# Side-chain swaps in a nanobody against a ubiquitin-like domain

The target was a ubiquitin-like domain-containing protein from the NPAAA clade.

Target sequence: MATSRGRPPKRKSPDDNEATDNIQINFSIIDQDGRHMYFKVNHNLELIKVFKDFCERKNLEYETMQFLCDGIHIKGKHTPKMLNMEDDAEIFAATHQVGGGGDMRC

Starting nanobody, numbered sequentially: EVQLVESGGGLVQPGRSLTLSCAASGFTSSILYIGWYRQAPGKQRELVAAILGERLIYADSVKGRFTISRDNAKNSIYLQMNSLRPEDTALYYCAAVLRHRVKFYWGQGTQVTVSS

Predicted starting complex, target first:
Amino acid sequence: MATSRGRPPKRKSPDDNEATDNIQINFSIIDQDGRHMYFKVNHNLELIKVFKDFCERKNLEYETMQFLCDGIHIKGKHTPKMLNMEDDAEIFAATHQVGGGGDMRC
Amino acid sequence: EVQLVESGGGLVQPGRSLTLSCAASGFTSSILYIGWYRQAPGKQRELVAAILGERLIYADSVKGRFTISRDNAKNSIYLQMNSLRPEDTALYYCAAVLRHRVKFYWGQGTQVTVSS
């Protein structure tokens, strides 16, 4: 970093390898209505952060949801790197309970 | 090319039963998710019932009355609709998502009208 003109955000030493990777993966989550939500994240990010953001925006509870990529259930602790996700991958999101938020007519 | 063709719709009296069929063809990979949606006039399309892998999913409004099933030999899925009500009147669509392409494929729809 150039200098810390300013202050280097007090960067901490042991985190240089993961948080600073520049490898970004684009992907989408498609819900049961066929609507897409698009994401771009570092390939080391745990997908739980993405899945919870998705659920919050859809007013869904994360614990009722299943997420699948290429037909394989994925867990929140997985990262795009662990899954060898290709750019522009598609994740299907489905709930066990269609009435989990009351009537879901939007 | 993936094609979904629905059949079995019609006019029935309240309380009666009807079976919808969806014939699927042209798949280049296995089906991950397939099911029935419906859209009544002036309303948004809603999920009725689906099969995700081996799991069955039903909308609350149809649980206990509708049953989704699959016949792999005929490459078809069915929706058995019992105890039909006027509010079940809608255009019913078959929809599928393939294992390797998470894109919805839709049929043309078959009309179900429940009326005296």

All structures were generated by a model, and the effects on binding were computed from them, not measured.

## 1. L32M

L32M in CDR1 was predicted to boost binding over the starting nanobody. Leucine had only grazed target L68, G71 and F92, whereas methionine packed against L68 and F92. Its longer, flexible chain probably reached this hydrophobic patch more easily. The variant became the reference, the design on which later swaps were built and judged.

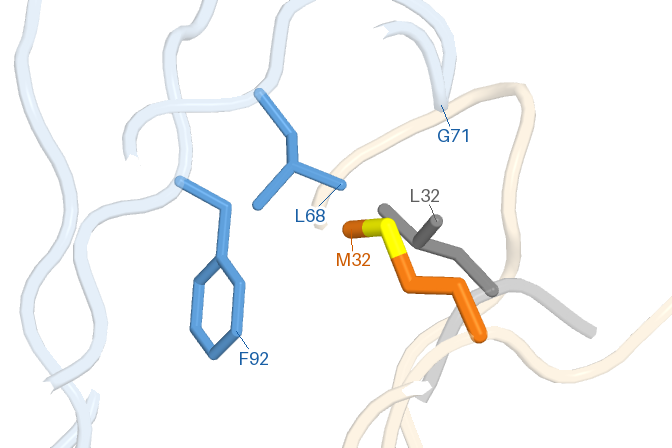
L32M near target L68, G71 and F92, with the old side chain gray, the new one orange and target residues blue. Here and below, any dashes link polar atoms that lie close in one sampled model; the text follows the consensus of the predictions, so the two can differ.

## 2. V102Y

The predicted effect of V102Y in CDR3 was negative. Valine had rested against target I30, E90 and F92. Tyrosine kept the E90 contacts, including a backbone hydrogen bond, but left I30 and F92 and bonded to the backbone of target D70. The pose shifted, and binder M32 lost target L68. The new bond apparently did not repay the lost hydrophobic packing.

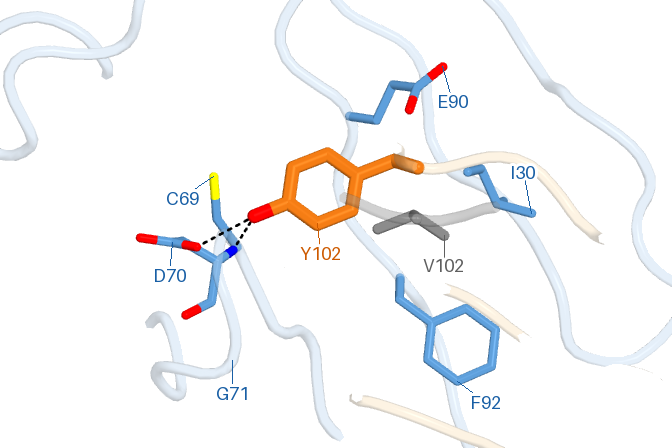
V102Y with target I30, D70, E90 and F92.

## 3. L52N

With L52N in CDR2, the nanobody was predicted to bind far worse. Leucine had packed against target L68, and the variant could not be placed reliably. A polar amide may be a poor partner for that nonpolar side chain.

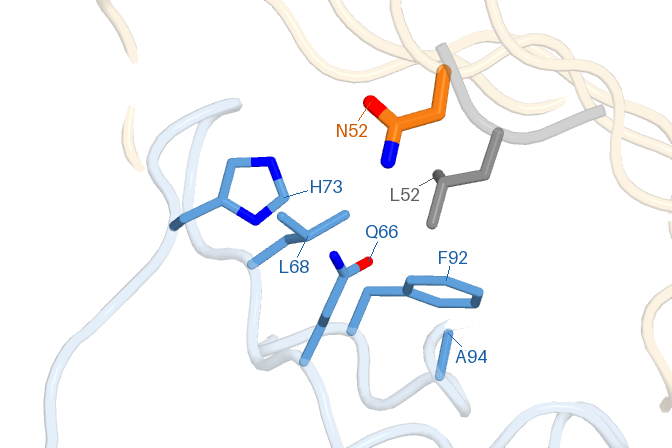
L52N near target Q66, L68 and F92.

## 4. R101H

R101H in CDR3 was predicted to diminish binding. Both residues made only marginal contact with target E90, so direct contacts did not explain the result. A mostly neutral histidine may have lost arginine's longer-range attraction to the glutamate.

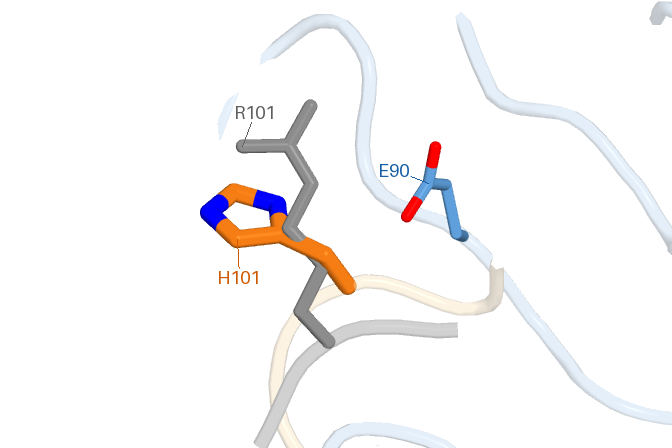
R101H beside target E90.

## 5. R55N and K103R

Together, R55N in CDR2 and K103R in CDR3 had a positive predicted effect. Binder R55 had lain against target H96 and hydrogen-bonded to its backbone. Asparagine merely brushed target Q66, against which binder L52 now packed. Neither residue at binder position 103 held a steady contact. The gain could not be assigned to either swap, and both entered the reference.

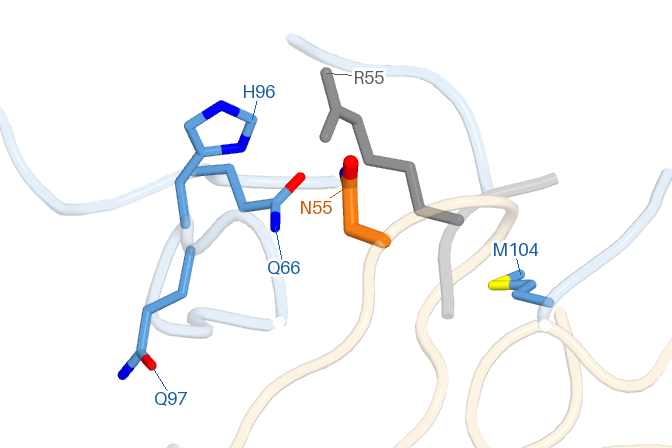
R55N with target Q66, H96 and Q97.

## 6. R99G and F104Y

The CDR3 pair R99G and F104Y was predicted to diminish binding. Glycine preserved the backbone hydrogen bond to target G71 but lost arginine's packing there. Tyrosine stayed on target G34 and F92, exchanging packing on Q32 for hydrogen bonds to the D31 and Q32 backbones. Binder I57 also reached target T95, and binder R101 formed a salt bridge with target E90. These additions apparently did not offset the losses, although the responsible swap remained unresolved.

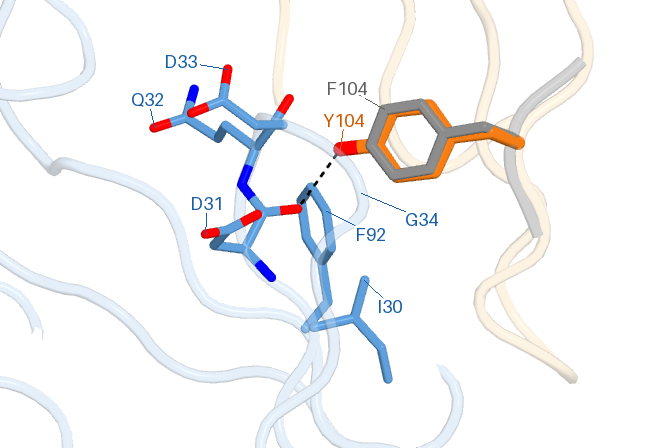
F104Y among target D31, Q32, G34 and F92.

## 7. G53R and V102F

A variant combining G53R in CDR2 with V102F was predicted to bind far worse. Where glycine had no lasting contact, arginine packed against target H73 and hydrogen-bonded to it and to the G71 backbone. Phenylalanine added target I91 to valine's partners but lost the backbone bond to E90, while binder I57 gained target T95. The ring may have displaced the CDR3 backbone, but this variant did not separate the swaps.

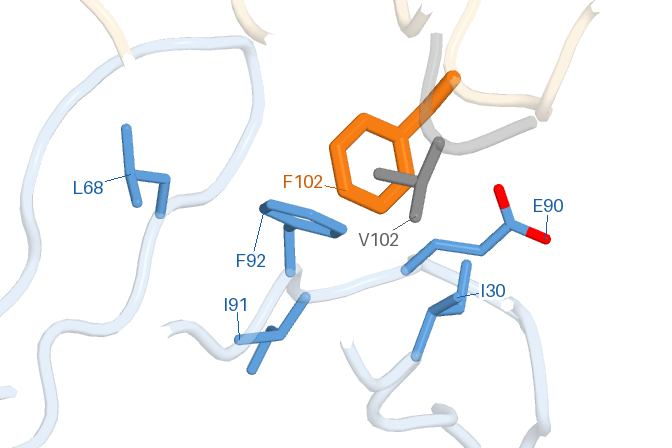
V102F with target I30, E90, I91 and F92.

## 8. L56V and V102R

For L56V in CDR2 with V102R, the predicted effect was strongly negative. No dependable pose emerged. Binder L56 had only skimmed target Q97, whereas V102 had been seated on target I30, E90 and F92. A long, charged residue at that largely hydrophobic site was the likelier cause, though it was not tested alone.

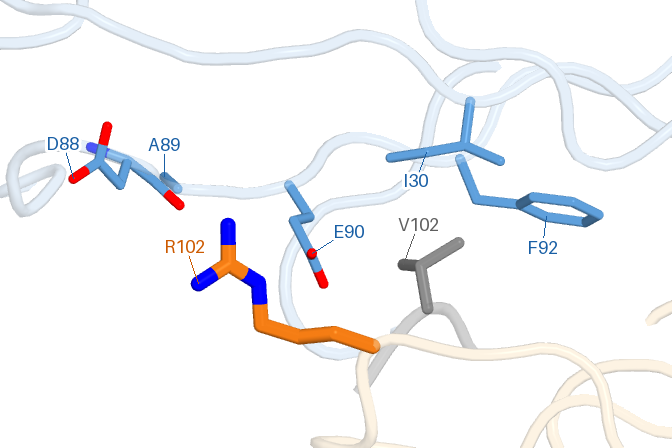
V102R overlaid on the reference pose, near target I30, E90 and F92.

## 9. R101E

The charge reversal R101E was predicted to diminish binding. Arginine's faint contact with target E90 disappeared, and glutamate found no steady partner. As with histidine, losing positive charge near an acidic residue was a plausible cause.

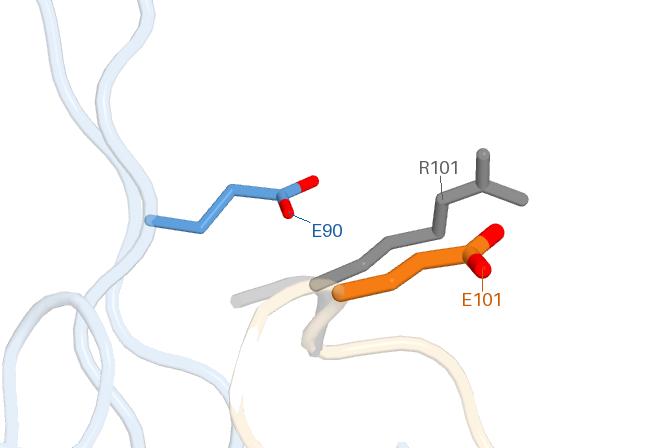
R101E and target E90.

## 10. Y33H and Y58F

Y33H in CDR1 and Y58F in CDR2 were together predicted to diminish binding sharply. Binder Y33 had packed against target Q32 and F92 and hydrogen-bonded to Q32; histidine retained only F92. Binder position 58 went from a glancing contact with target Q97 to a backbone hydrogen bond. Losing the hold on Q32 probably mattered more, although neither swap was isolated.

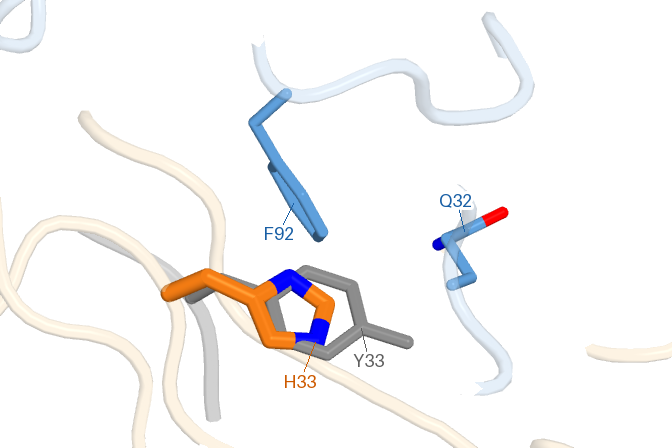
Y33H with target Q32 and F92.

## 11. T28V

The nanobody carrying T28V in CDR1 was predicted to bind better. Neither threonine nor valine touched the target consistently, so the contacts offered no explanation; an indirect effect on loop shape was possible. The swap was carried into the reference.

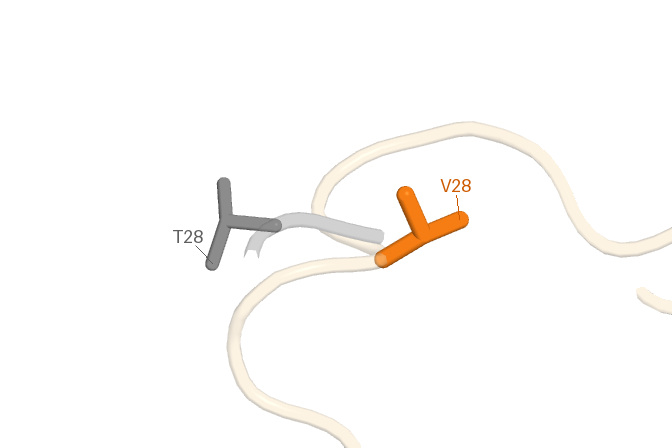
T28V, with no target residue close enough to be drawn.

## 12. N55M

N55M in CDR2 left predicted binding about the same. Asparagine had lightly touched target Q66 and the stretch from H96 to G99. Methionine packed against Q66, but binder L52 lost that contact. Binder L47 and I57 gained packing on target V98 and H96, respectively, and binder D60 formed a backbone bond with V98. This rearrangement brought no clear advantage, and the reference kept N55.

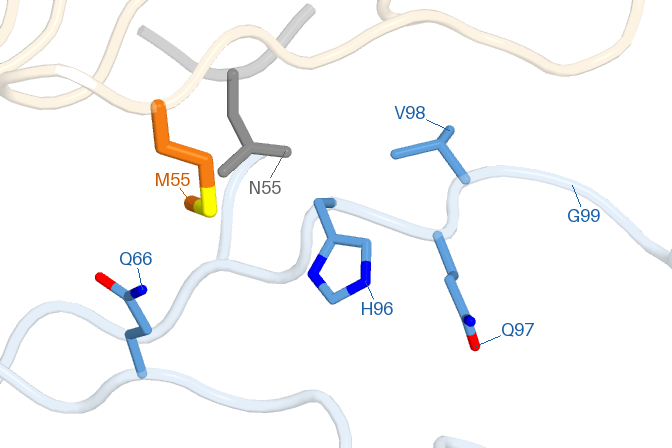
N55M near target Q66, H96, Q97, V98 and G99.

## 13. V102M

V102M had a strongly negative predicted effect. Methionine reproduced valine's packing on target I30, E90 and F92 and its backbone bond to E90. Elsewhere, binder L52 gained target F92, but binder R99 lost its backbone bond with target G71. Accommodating the longer chain may have disturbed the rest of CDR3.

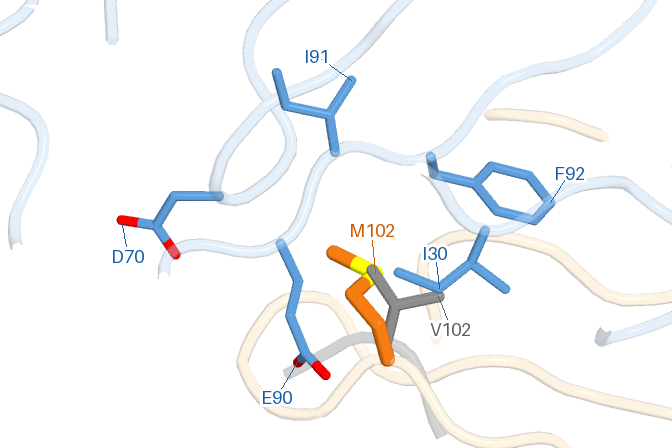
V102M among target I30, E90, I91 and F92.

## 14. Y33R

The Y33R variant was predicted to bind far worse, and its position on the target was uncertain. Tyrosine had supplied both a hydrogen bond to target Q32 and a ring against Q32 and F92. Arginine, like histidine earlier, probably could not match that combination of shape and reach.

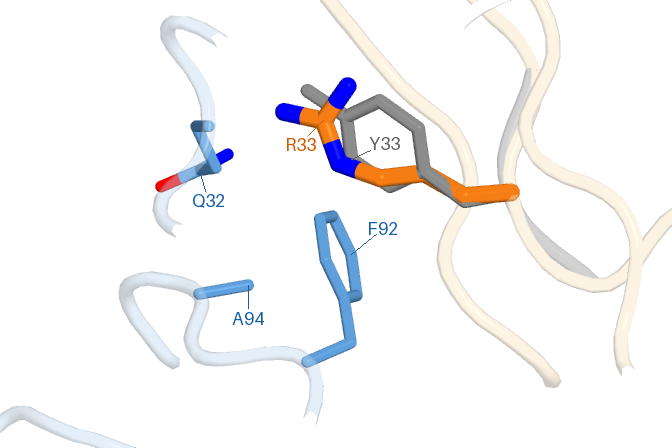
Y33R overlaid on the reference pose, near target Q32, F92 and A94.

## 15. V102L

V102L was predicted to diminish binding. Leucine kept valine's contacts and added target I91, while binder L52 gained target F92. However, binder V97 came away from F92, and the backbone bond between binder R99 and target G71 was lost. Even one extra carbon, with different branching, seemed to unsettle the loop.

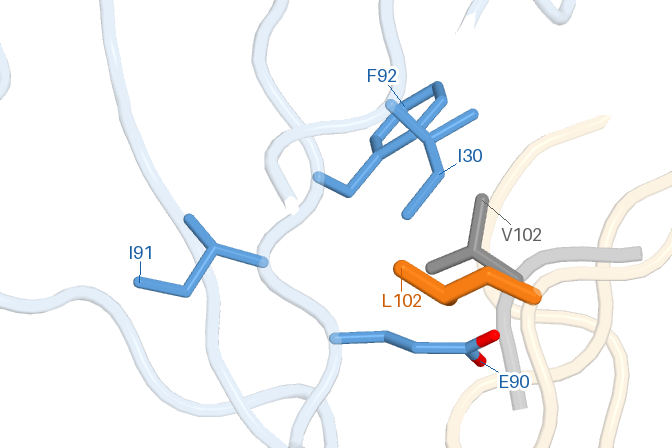
V102L with target I30, E90, I91 and F92.

## 16. V102F

On its own, V102F was predicted to diminish binding greatly. Phenylalanine retained valine's contacts and reached target I91, and binder I57 gained target T95. As with leucine, binder V97 lost target F92 and binder R99 lost its bond to target G71. This swap could therefore have been enough to account for the outcome of variant 7.

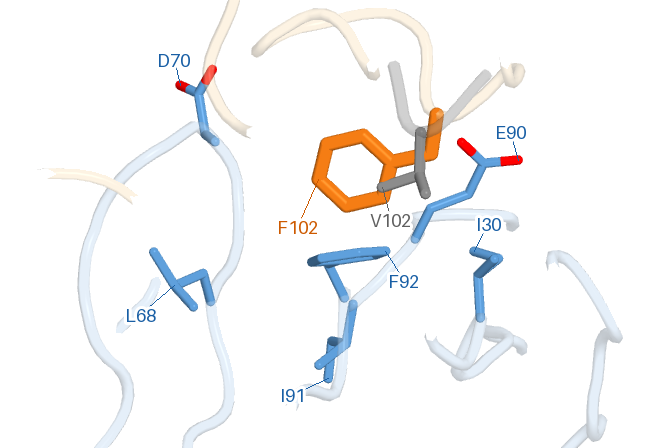
V102F near target I30, L68, E90, I91 and F92.

## 17. R101W

The predicted effect of R101W was strongly negative. Tryptophan, like arginine, scarcely met target E90. All three replacements at this position removed a positive charge, consistent with an electrostatic role, but the contacts did not explain tryptophan's larger penalty.

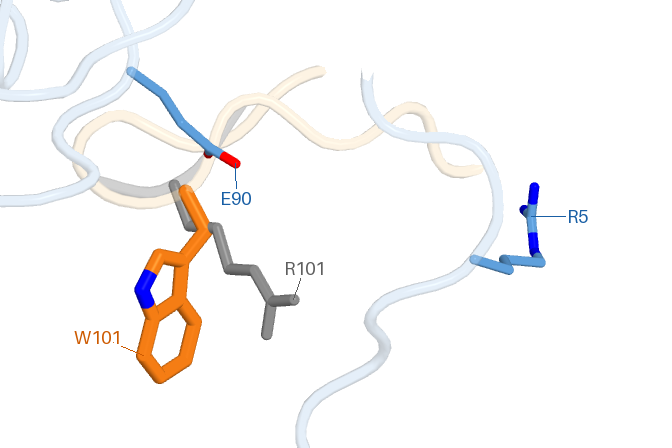
R101W with target R5 and E90.

## 18. F104S

With F104S in CDR3, the nanobody was predicted to bind far worse. Phenylalanine had covered target Q32, G34 and F92, while the serine variant yielded no reliable pose. A small polar residue presumably could not replace the ring's broad packing surface.

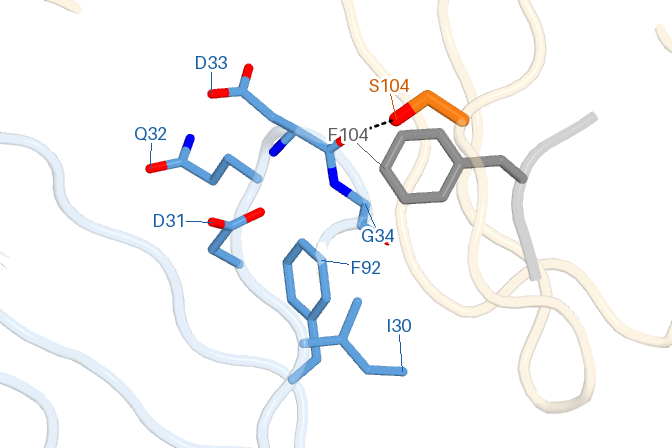
F104S near target Q32, G34 and F92.

## Final design and target preferences

The best design was variant 11, carrying T28V, L32M, R55N and K103R. It had a confidently modelled interface and was predicted to bind far better than the starting nanobody.

Final sequence: EVQLVESGGGLVQPGRSLTLSCAASGFVSSIMYIGWYRQAPGKQRELVAAILGENLIYADSVKGRFTISRDNAKNSIYLQMNSLRPEDTALYYCAAVLRHRVRFYWGQGTQVTVSS

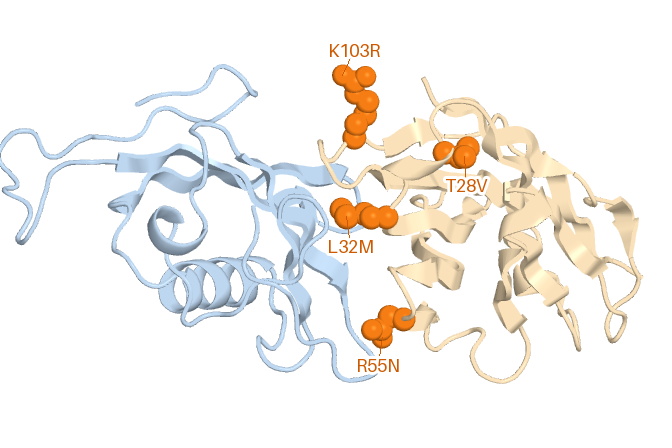
The final complex, with the target pale blue, the binder pale orange and side chains that differ from the start as orange spheres.

The predictions favored hydrophobic packing around target F92, supplied by binder M32, Y33, V97, V102 and F104, with binder L52 against target Q66 and L68. Hydrogen bonds joined binder Y33 and framework Y37 to target Q32, and the backbones of binder R99 and V102 to target G71 and E90, respectively.

In the binder, the preferred side chains were a flexible methionine at 32, a hydrogen-bonding tyrosine at 33, a nonpolar leucine at 52, a compact valine at 102 and a phenylalanine ring at 104. Arginine at 101 and valine at 28 were favored despite little or no direct contact, while position 55 accepted asparagine or methionine. The predictions argued against enlarging residue 102, replacing Y33, removing the positive charge at 101, or placing small polar residues at 52 or 104. Extra contacts generally did not help when they came at the expense of this core.